# Variants of a minibinder against a Campylobacter putative acetyltransferase

The target was a putative acetyltransferase from Campylobacter, and the sequence used may represent one domain of it. The binding site was a largely helical surface where hydrophobic side chains lay among lysines and arginines.

Target sequence: MSEFIRYGVKIARLELKDIEILRQWRNDPKISKVMLNQNGTHITKEQQLKWFNSIQNQPNSLYYMAFVGGVAIGYFCFQQINWQDRTAIPGEIMVIPKQFDEARITLGAYCAIYDMAFEILGLKWLKAYCKLENKRAIRMAKMLNFKSTHTDNQCIYFKLNKDDYYQMRDSLIYKLGLA

Starting binder sequence: GLTNLEIAMLGLDVVNEMLFSPGIDPDDPRRFQSVKKKLAAKGAPKAIAALKKVQAAAAKVWKSPPPKKDKASNELMELQDEFLAAADEADDNA

Predicted starting complex, target first:
């Protein structure tokens, strides 16, 4: 399947044509708070291409772009995929243009990618973590019905099973008009 | 013992339970009482004030018809971010 479309959001495998906009997002400190402002931390076009080539042969990671009306609105990945246990660590960068309704598009994108994760990829649960200072990521994890497992000095750790995700999705799709 | 941030995350779980439940009273003052008591015991008055705003915003999302739910949902998201920030600030000052 080359494309997966739900809730007005198109999910497609990350392609060579997408890596420049992703590089720009990764290099923008307003968007990527995971990257510390360190010497040599900026990603060059050559480093991005080398990264893209390196992921083509990795069996335990998958990378996607999300679009609304042809406009790129996010990047999603699943890393450390354990195909026997059906677990993964999701990652994302969301860049919602101001002309879109941020809540509806953001929730639609997460529901599209997680529908694909649980229905198409056959995952059973996701493990996530967020830096303590990333309040938007923490709120989004809770809104998607992730359950906290523990906290250390730097991060909050979460997990999400398929049933808890469906409870959230089915409730929010109807009540928020995502369908 | 839980931190204020961990207690705030329990508060966001209460918001989820509220929004997932049909046929409830969205204005029930008891819904967040356990979380409010925990934050009070930790001396986090700014977090309690922020939680009251979250409670009101969640009720508005629950009551709103689908076209108006988008604006109400954005307002709730902003207030949830403020609630988490207030709880974390209280932990930093402890």
């Amino acid at each position: 399947m080359s494309e997966f479309i739900r809730y007005g959001v198109k999910i497609a495998r990350l392609e060579l044509k997408d890596i420049e906009i992703l590089r720009q997002w990764r290099n923008d400190p307003k968007i990527s708070k995971v990257m510390l402002n360190q010497n040599g931390t900026h990603i060059t076009k050559e480093q991005q291409l080398k990264w893209f080539n390196s992921i083509q042969n990795q069996p335990n990671s998958l990378y996607y772009m999300a679009f609304v009306g042809g406009v790129a609105i996010g990047y999603f990945c699943f890393q450390q995929i354990n195909w026997q246990d059906r677990t993964a660590i999701p990652g994302e960068i969301m860049v919602i243009p101001k002309q879109f309704d941020e809540a509806r598009i953001t929730l639609g994108a997460y529901c599209a990618i997680y529908d694909m994760a649980f229905e198409i990829l056959g995952l059973k649960w996701l493990k996530a973590y967020c830096k303590l200072e990333n309040k938007r990521a923490i709120r989004m994890a809770k809104m998607l019905n992730f359950k906290s497992t523990h906290t250390d000095n730097q991060c909050i750790y979460f997990k999400l099973n398929k049933d808890d995700y469906y409870q959230m999705r089915d409730s929010l799709i109807y009540k928020l008009g995502l369908a | 013992g839980l931190t204020n941030l961990e207690i705030a995350m329990l508060g966001l779980d209460v918001v989820n339970e509220m929004l997932f439940s049909p046929g409830i009273d969205p204005d029930d003052p008891r819904r967040f009482q356990s979380v409010k008591k925990k934050l009070a015991a930790k001396g986090a008055p700014k977090a309690i004030a922020a939680l009251k705003k979250v409670q009101a915003a969640a009720a508005k999302v629950w009551k709103s018809p689908p076209p108006k739910k988008d604006k109400a949902s954005n307002e709730l998201m902003e207030l949830q971010d403020e609630f988490l920030a207030a709880a974390d600030e209280a932990d930093d000052n402890a």

The 94-residue minibinder faced this site with helices 1 and 4. In each round, one edit was made to the best design so far, termed the parent, and the two were compared. All structures and changes in binding were computed predictions, not laboratory measurements.

## Round 1: Asn74Pro

Asn74Pro was predicted to destabilize the complex severely. In the parent, Asn74 of helix 4 hydrogen-bonded to target Asp101 and to the backbone of target Ala103, against which it also rested. The variant could not be placed reliably on the target. Proline lacks a backbone amide hydrogen, so it may have distorted the helix as well as removing a polar side chain.

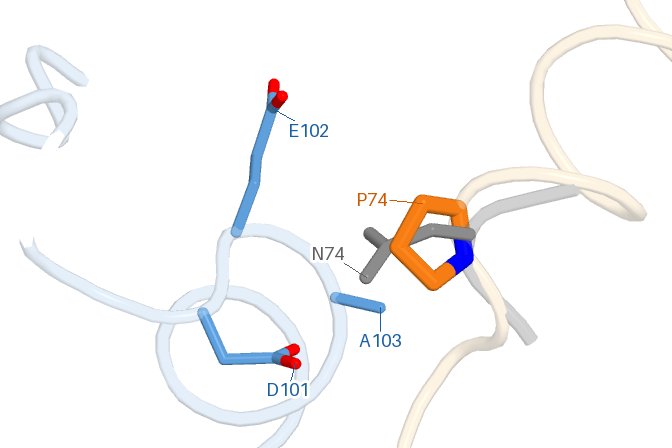
Asn74Pro overlaid on the parent's pose, with the old side chain in gray, the new one in orange and target Asp101, Glu102 and Ala103 in blue. The close-ups each come from a single predicted structure, whose polar contacts are dashed; a bond that most other predictions lack is treated as absent in the text.

## Round 2: Met77Ile

With Met77Ile, predicted binding was greatly reduced. Met77 of helix 4 had nestled among target Ala103, Leu107, Arg139 and Met143, whereas the variant had no well-defined binding mode. Isoleucine is also hydrophobic, but its shorter, branched side chain probably could not follow methionine into this space.

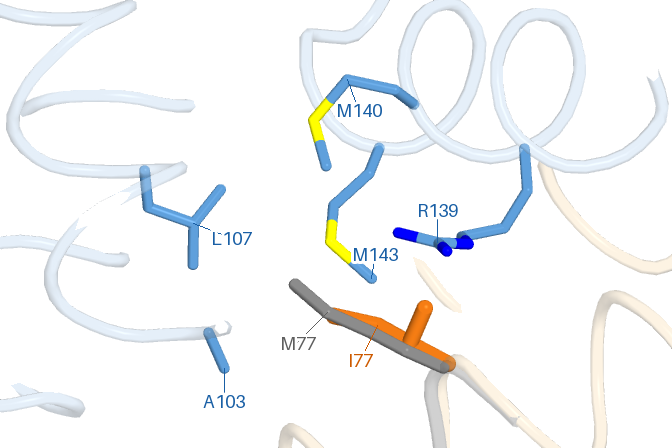
Met77Ile overlaid on the parent's pose, near target Ala103, Leu107, Arg139 and Met143.

## Round 3: Leu12Trp

Leu12Trp sharply reduced predicted binding. Leu12 of helix 1 had lain against target Arg139 and Lys142, whose hydrocarbon stems offer nonpolar surface. The variant's placement was uncertain, perhaps because the indole ring was too bulky to fit there.

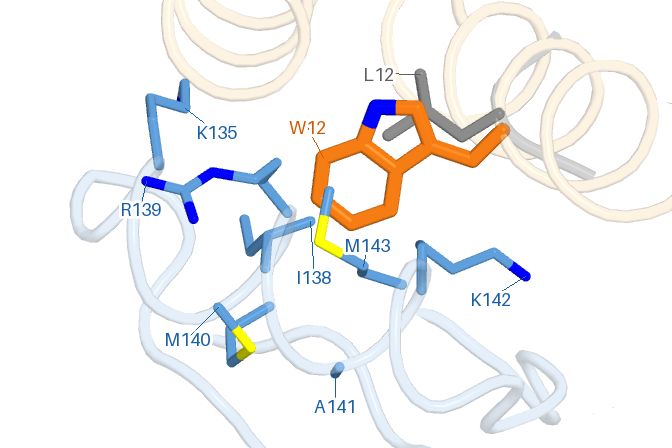
Leu12Trp overlaid on the parent's pose, near target Ile138, Arg139 and Lys142.

## Round 4: Phe20His

Phe20His was predicted to be strongly destabilizing to the complex. The ring of Phe20, in helix 1, had contacted target Asn145, Gln167, Met168 and Ser171. No dependable arrangement emerged with histidine, whose smaller, more polar ring may have been harder to bury.

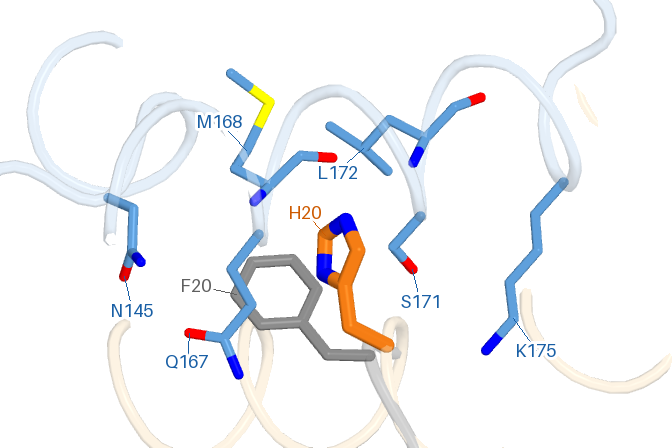
Phe20His overlaid on the parent's pose, near target Asn145, Gln167, Met168 and Ser171.

## Round 5: Phe20Asp

Phe20Asp left predicted binding far below that of the parent. A short, charged group replaced the ring beside target Met168, and the binder's position became uncertain. Together, the two edits at this position suggested a need for a large nonpolar side chain.

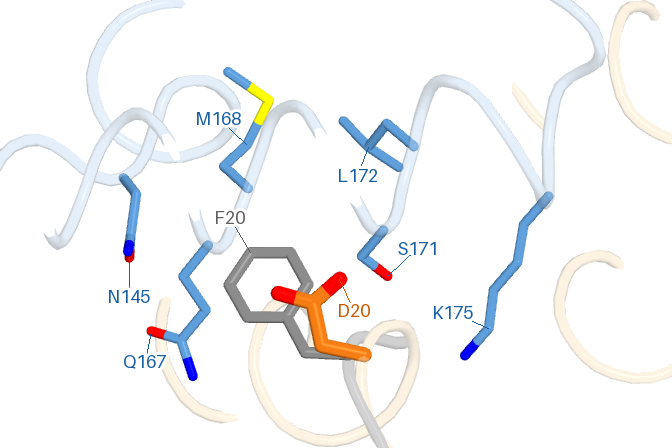
Phe20Asp overlaid on the parent's pose, near target Asn145, Met168, Ser171 and Leu172.

## Round 6: Met9Arg

For Met9Arg, the prediction was a large destabilization of the complex. Met9 of helix 1 had covered target Ile138 and Ile156, and no new contacts could be assigned with confidence. These hydrophobic residues presumably offered nothing to compensate for burying a charge.

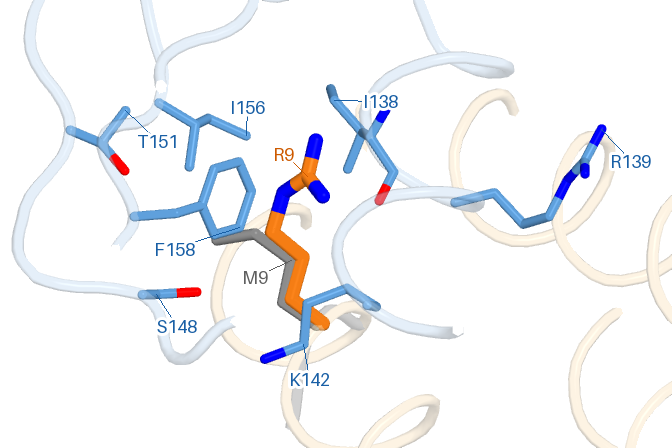
Met9Arg overlaid on the parent's pose, near target Ile138, Lys142 and Ile156.

## Round 7: Asp70Arg

Asp70Arg reduced predicted binding. Asp70 of helix 4 had formed a salt bridge with target Arg104 while lying close to the like-charged target Asp101. The variant lacked a reliable bound structure. Repulsion between the new arginine and target Arg104 may have outweighed any attraction to the nearby acid.

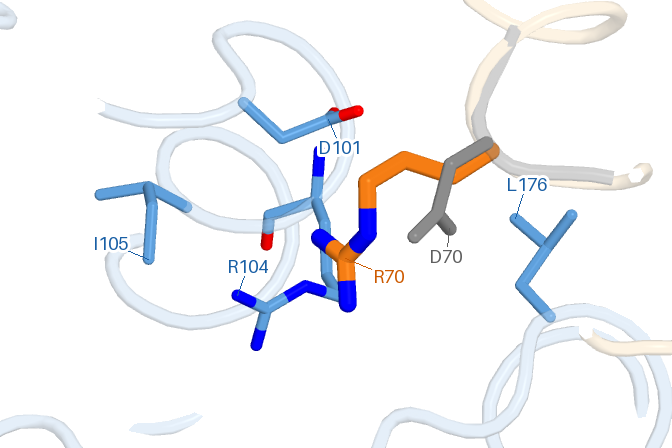
Asp70Arg overlaid on the parent's pose, near target Asp101 and Arg104.

## Round 8: Asn74Ile

Asn74Ile was predicted to destabilize the complex greatly. The isoleucine side chain could not supply asparagine's hydrogen bonds to target Asp101 and Ala103, and the binding mode was unresolved. Taken with the proline variant, this suggested that a compact polar residue suited this part of helix 4. The starting design remained the parent.

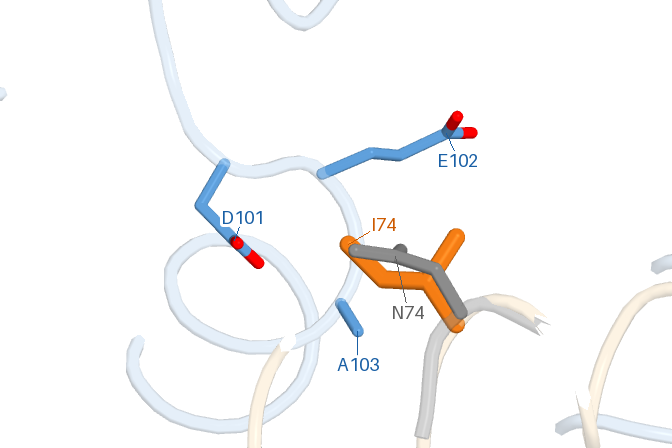
Asn74Ile overlaid on the parent's pose, near target Asp101, Glu102 and Ala103.

## Round 9: Trp62Met

Trp62Met improved predicted binding and was carried forward. Trp62 of helix 3 had only grazed target Lys175, and methionine made no persistent contact with the target. Elsewhere, binder Phe20 gained packing against target Leu172, and its backbone took over a hydrogen bond to target Ser171 from binder Leu19. Direct contacts did not explain the gain, although the smaller side chain may have let helix 1 settle differently.

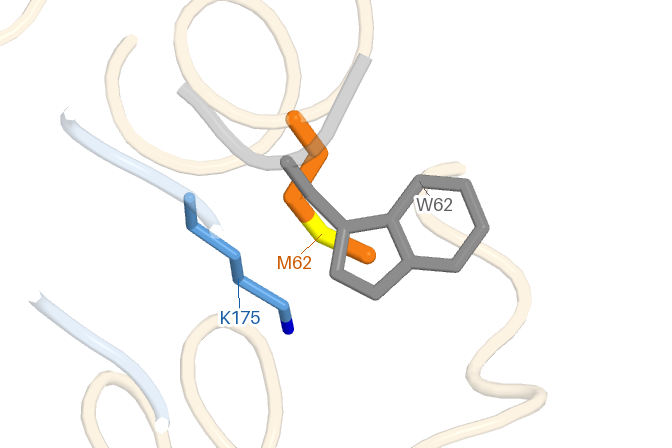
Trp62Met shown with target Lys175.

## Round 10: Leu19Lys

After Leu19Lys, predicted binding was steeply reduced. Leu19 of helix 1 had hydrogen-bonded to target Lys175 through its backbone, and the variant could not be positioned with confidence. Lysine has the same backbone, so that bond did not account for the result. Lost hydrophobicity or repulsion from target Lys175 may have contributed.

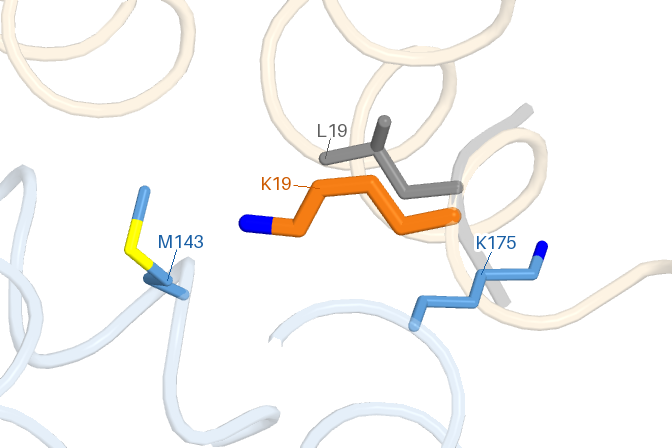
Leu19Lys overlaid on the parent's pose, near target Met143 and Lys175.

## Round 11: Ala85Glu

Ala85Glu was predicted to stabilize the complex, and it joined Trp62Met in the parent. Ala85 of helix 4 had scarcely reached target Lys135, whereas the longer glutamate lay against it. No salt bridge between them was modelled, but added contact and general charge attraction plausibly helped.

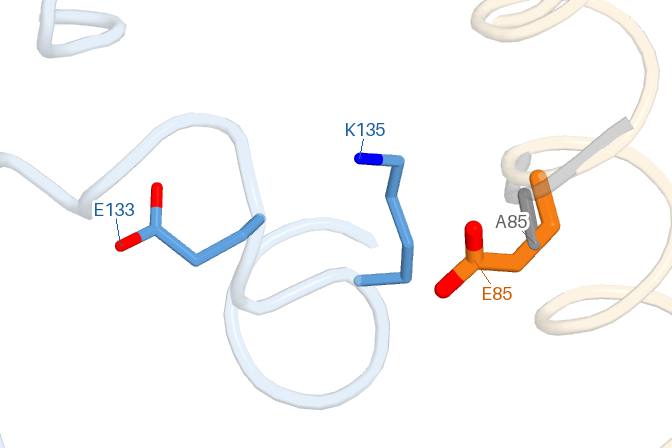
Ala85Glu shown with target Glu133 and Lys135.

## Round 12: Ser73Leu

With Ser73Leu, predicted binding was greatly improved, and the variant became the parent. Ser73 of helix 4 had made only glancing contact with target Ala103 and Leu176. Leucine packed against target Ala103, Met143 and Leu178, apparently filling a hydrophobic space that the small, polar serine had left open. Binder Phe20 also regained contact with target Gln167, while the backbones of binder Met18 and Ser21 lost hydrogen bonds to target Lys175.

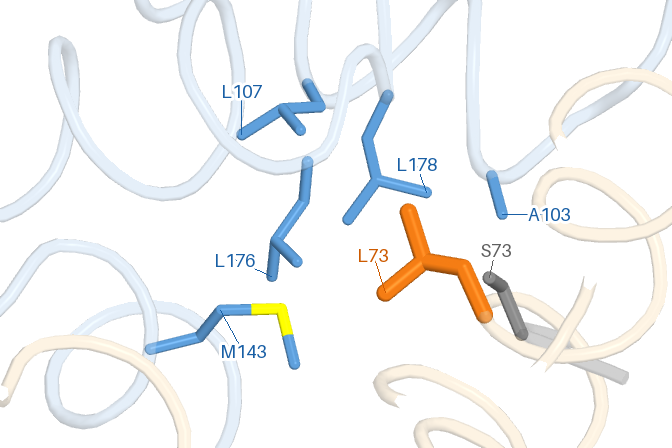
Ser73Leu shown with target Ala103, Met143, Leu176 and Leu178.

## Round 13: Asp13Leu

Asp13Leu caused a large predicted destabilization of the complex. It removed the salt bridge between Asp13 of helix 1 and target Lys142, and no trustworthy bound arrangement remained. Leucine probably left the lysine's charge without a partner at the interface.

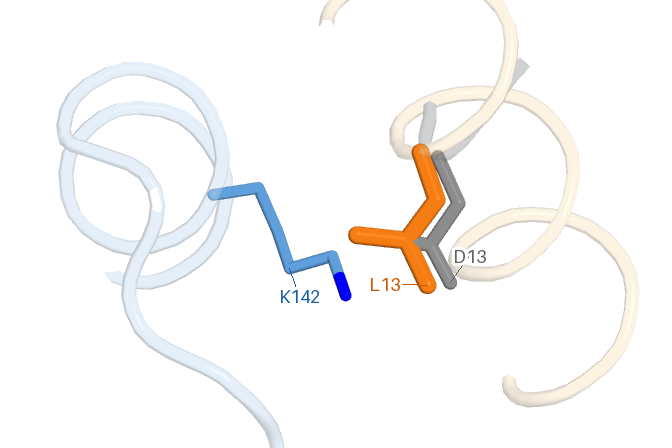
Asp13Leu overlaid on the parent's pose, near target Lys142.

## Round 14: Asp70Tyr

Asp70Tyr left predicted binding essentially unchanged and was not retained. Helix 4 lost its salt bridge to target Arg104, but also the like-charge pairing with target Asp101. Tyrosine leaned on target Ala103, Arg104 and Leu176 and hydrogen-bonded to that leucine's backbone. Other contacts shifted in both directions, and gains and losses seemed to cancel. The earlier arginine result therefore probably reflected the added positive charge more than the missing bridge.

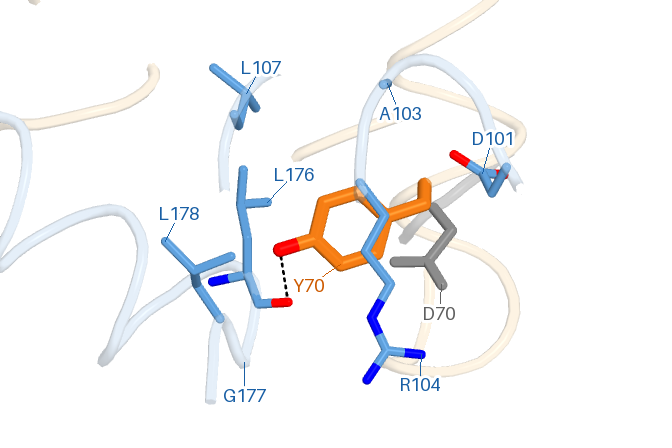
Asp70Tyr shown with target Asp101, Ala103, Arg104 and Leu176.

## Round 15: Leu84Tyr

Leu84Tyr was predicted to destabilize the complex, so the parent was kept. Leu84 of helix 4 had rested against target Lys135, Ile138 and Arg139. Tyrosine hydrogen-bonded to the backbone of target Leu132 but lost the arginine contact, and the salt bridge to target Lys135 passed from binder Asp88 to Glu85. The new hydrogen bond apparently did not repay the disturbed packing.

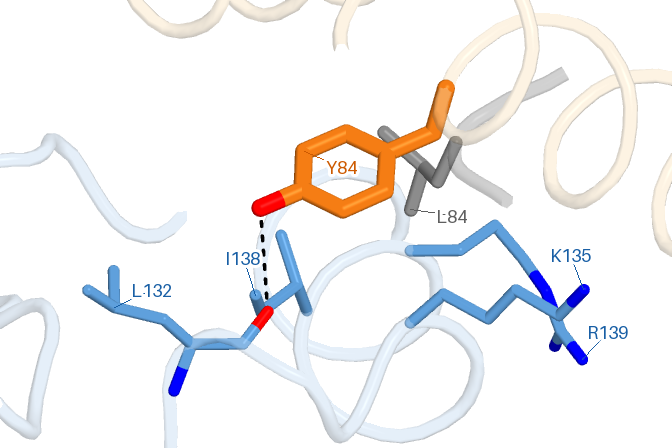
Leu84Tyr shown with target Leu132, Lys135, Ile138 and Arg139.

## Round 16: Asp88Ser

For Asp88Ser, predicted binding was about the same, and the edit was not adopted. Asp88 of helix 4 had lain against target Lys135 in a salt bridge, which serine replaced with a hydrogen bond. A neutral polar contact may have sufficed because binder Glu85 provided negative charge nearby.

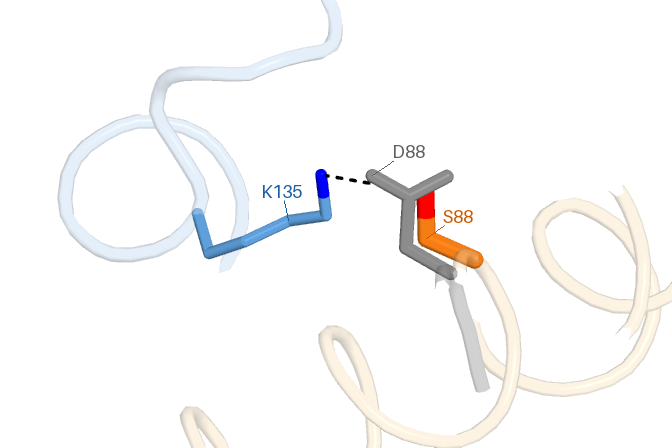
Asp88Ser shown with target Lys135.

## The design carrying Trp62Met, Ser73Leu and Ala85Glu

The best design was the round 12 variant, whose predicted binding was greatly improved over the start and whose interface was modelled with confidence.

Final binder sequence: GLTNLEIAMLGLDVVNEMLFSPGIDPDDPRRFQSVKKKLAAKGAPKAIAALKKVQAAAAKVMKSPPPKKDKALNELMELQDEFLEAADEADDNA

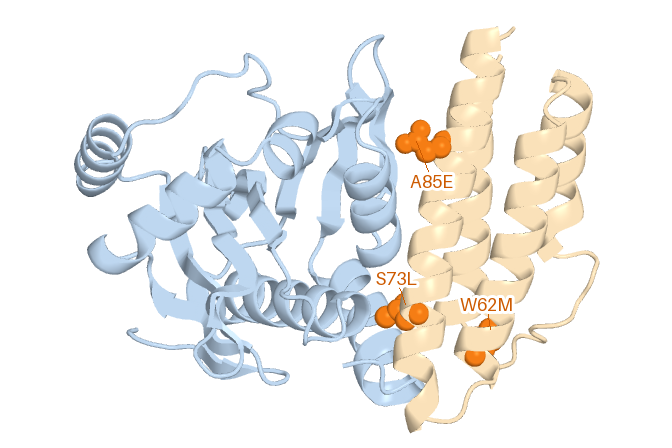
The whole final complex, with the target in pale blue, the binder in pale orange and the side chains changed from the start as orange spheres.

## What the predictions favored

The predictions favored closely fitted hydrophobic side chains on binder helices 1 and 4. Leu73 and Met77 shared the patch around target Ala103 and Met143, Met9 and Leu84 met target Ile138, and Leu12 lay along target Lys142. Leu19 and Phe20 covered target Leu172, with the phenylalanine also reaching target Met168. Just off this face, methionine was preferred to tryptophan at binder position 62.

The target's basic residues were well matched by acids on the binder: Asp13 opposite Lys142, Glu85 beside Lys135, and Asp81, which was never varied, opposite Arg136 and Arg139. Not every salt bridge mattered equally, since binder position 70 accepted tyrosine and position 88 accepted serine. At binder position 74, asparagine was strongly preferred to proline or isoleucine.

On the binder, the predictions argued against positive charge at positions 9, 19 and 70, bulky aromatics at 12 and 84, and polar or charged residues at 20. They also disfavored branched isoleucine in place of flexible Met77, and a nonpolar side chain in place of Asp13.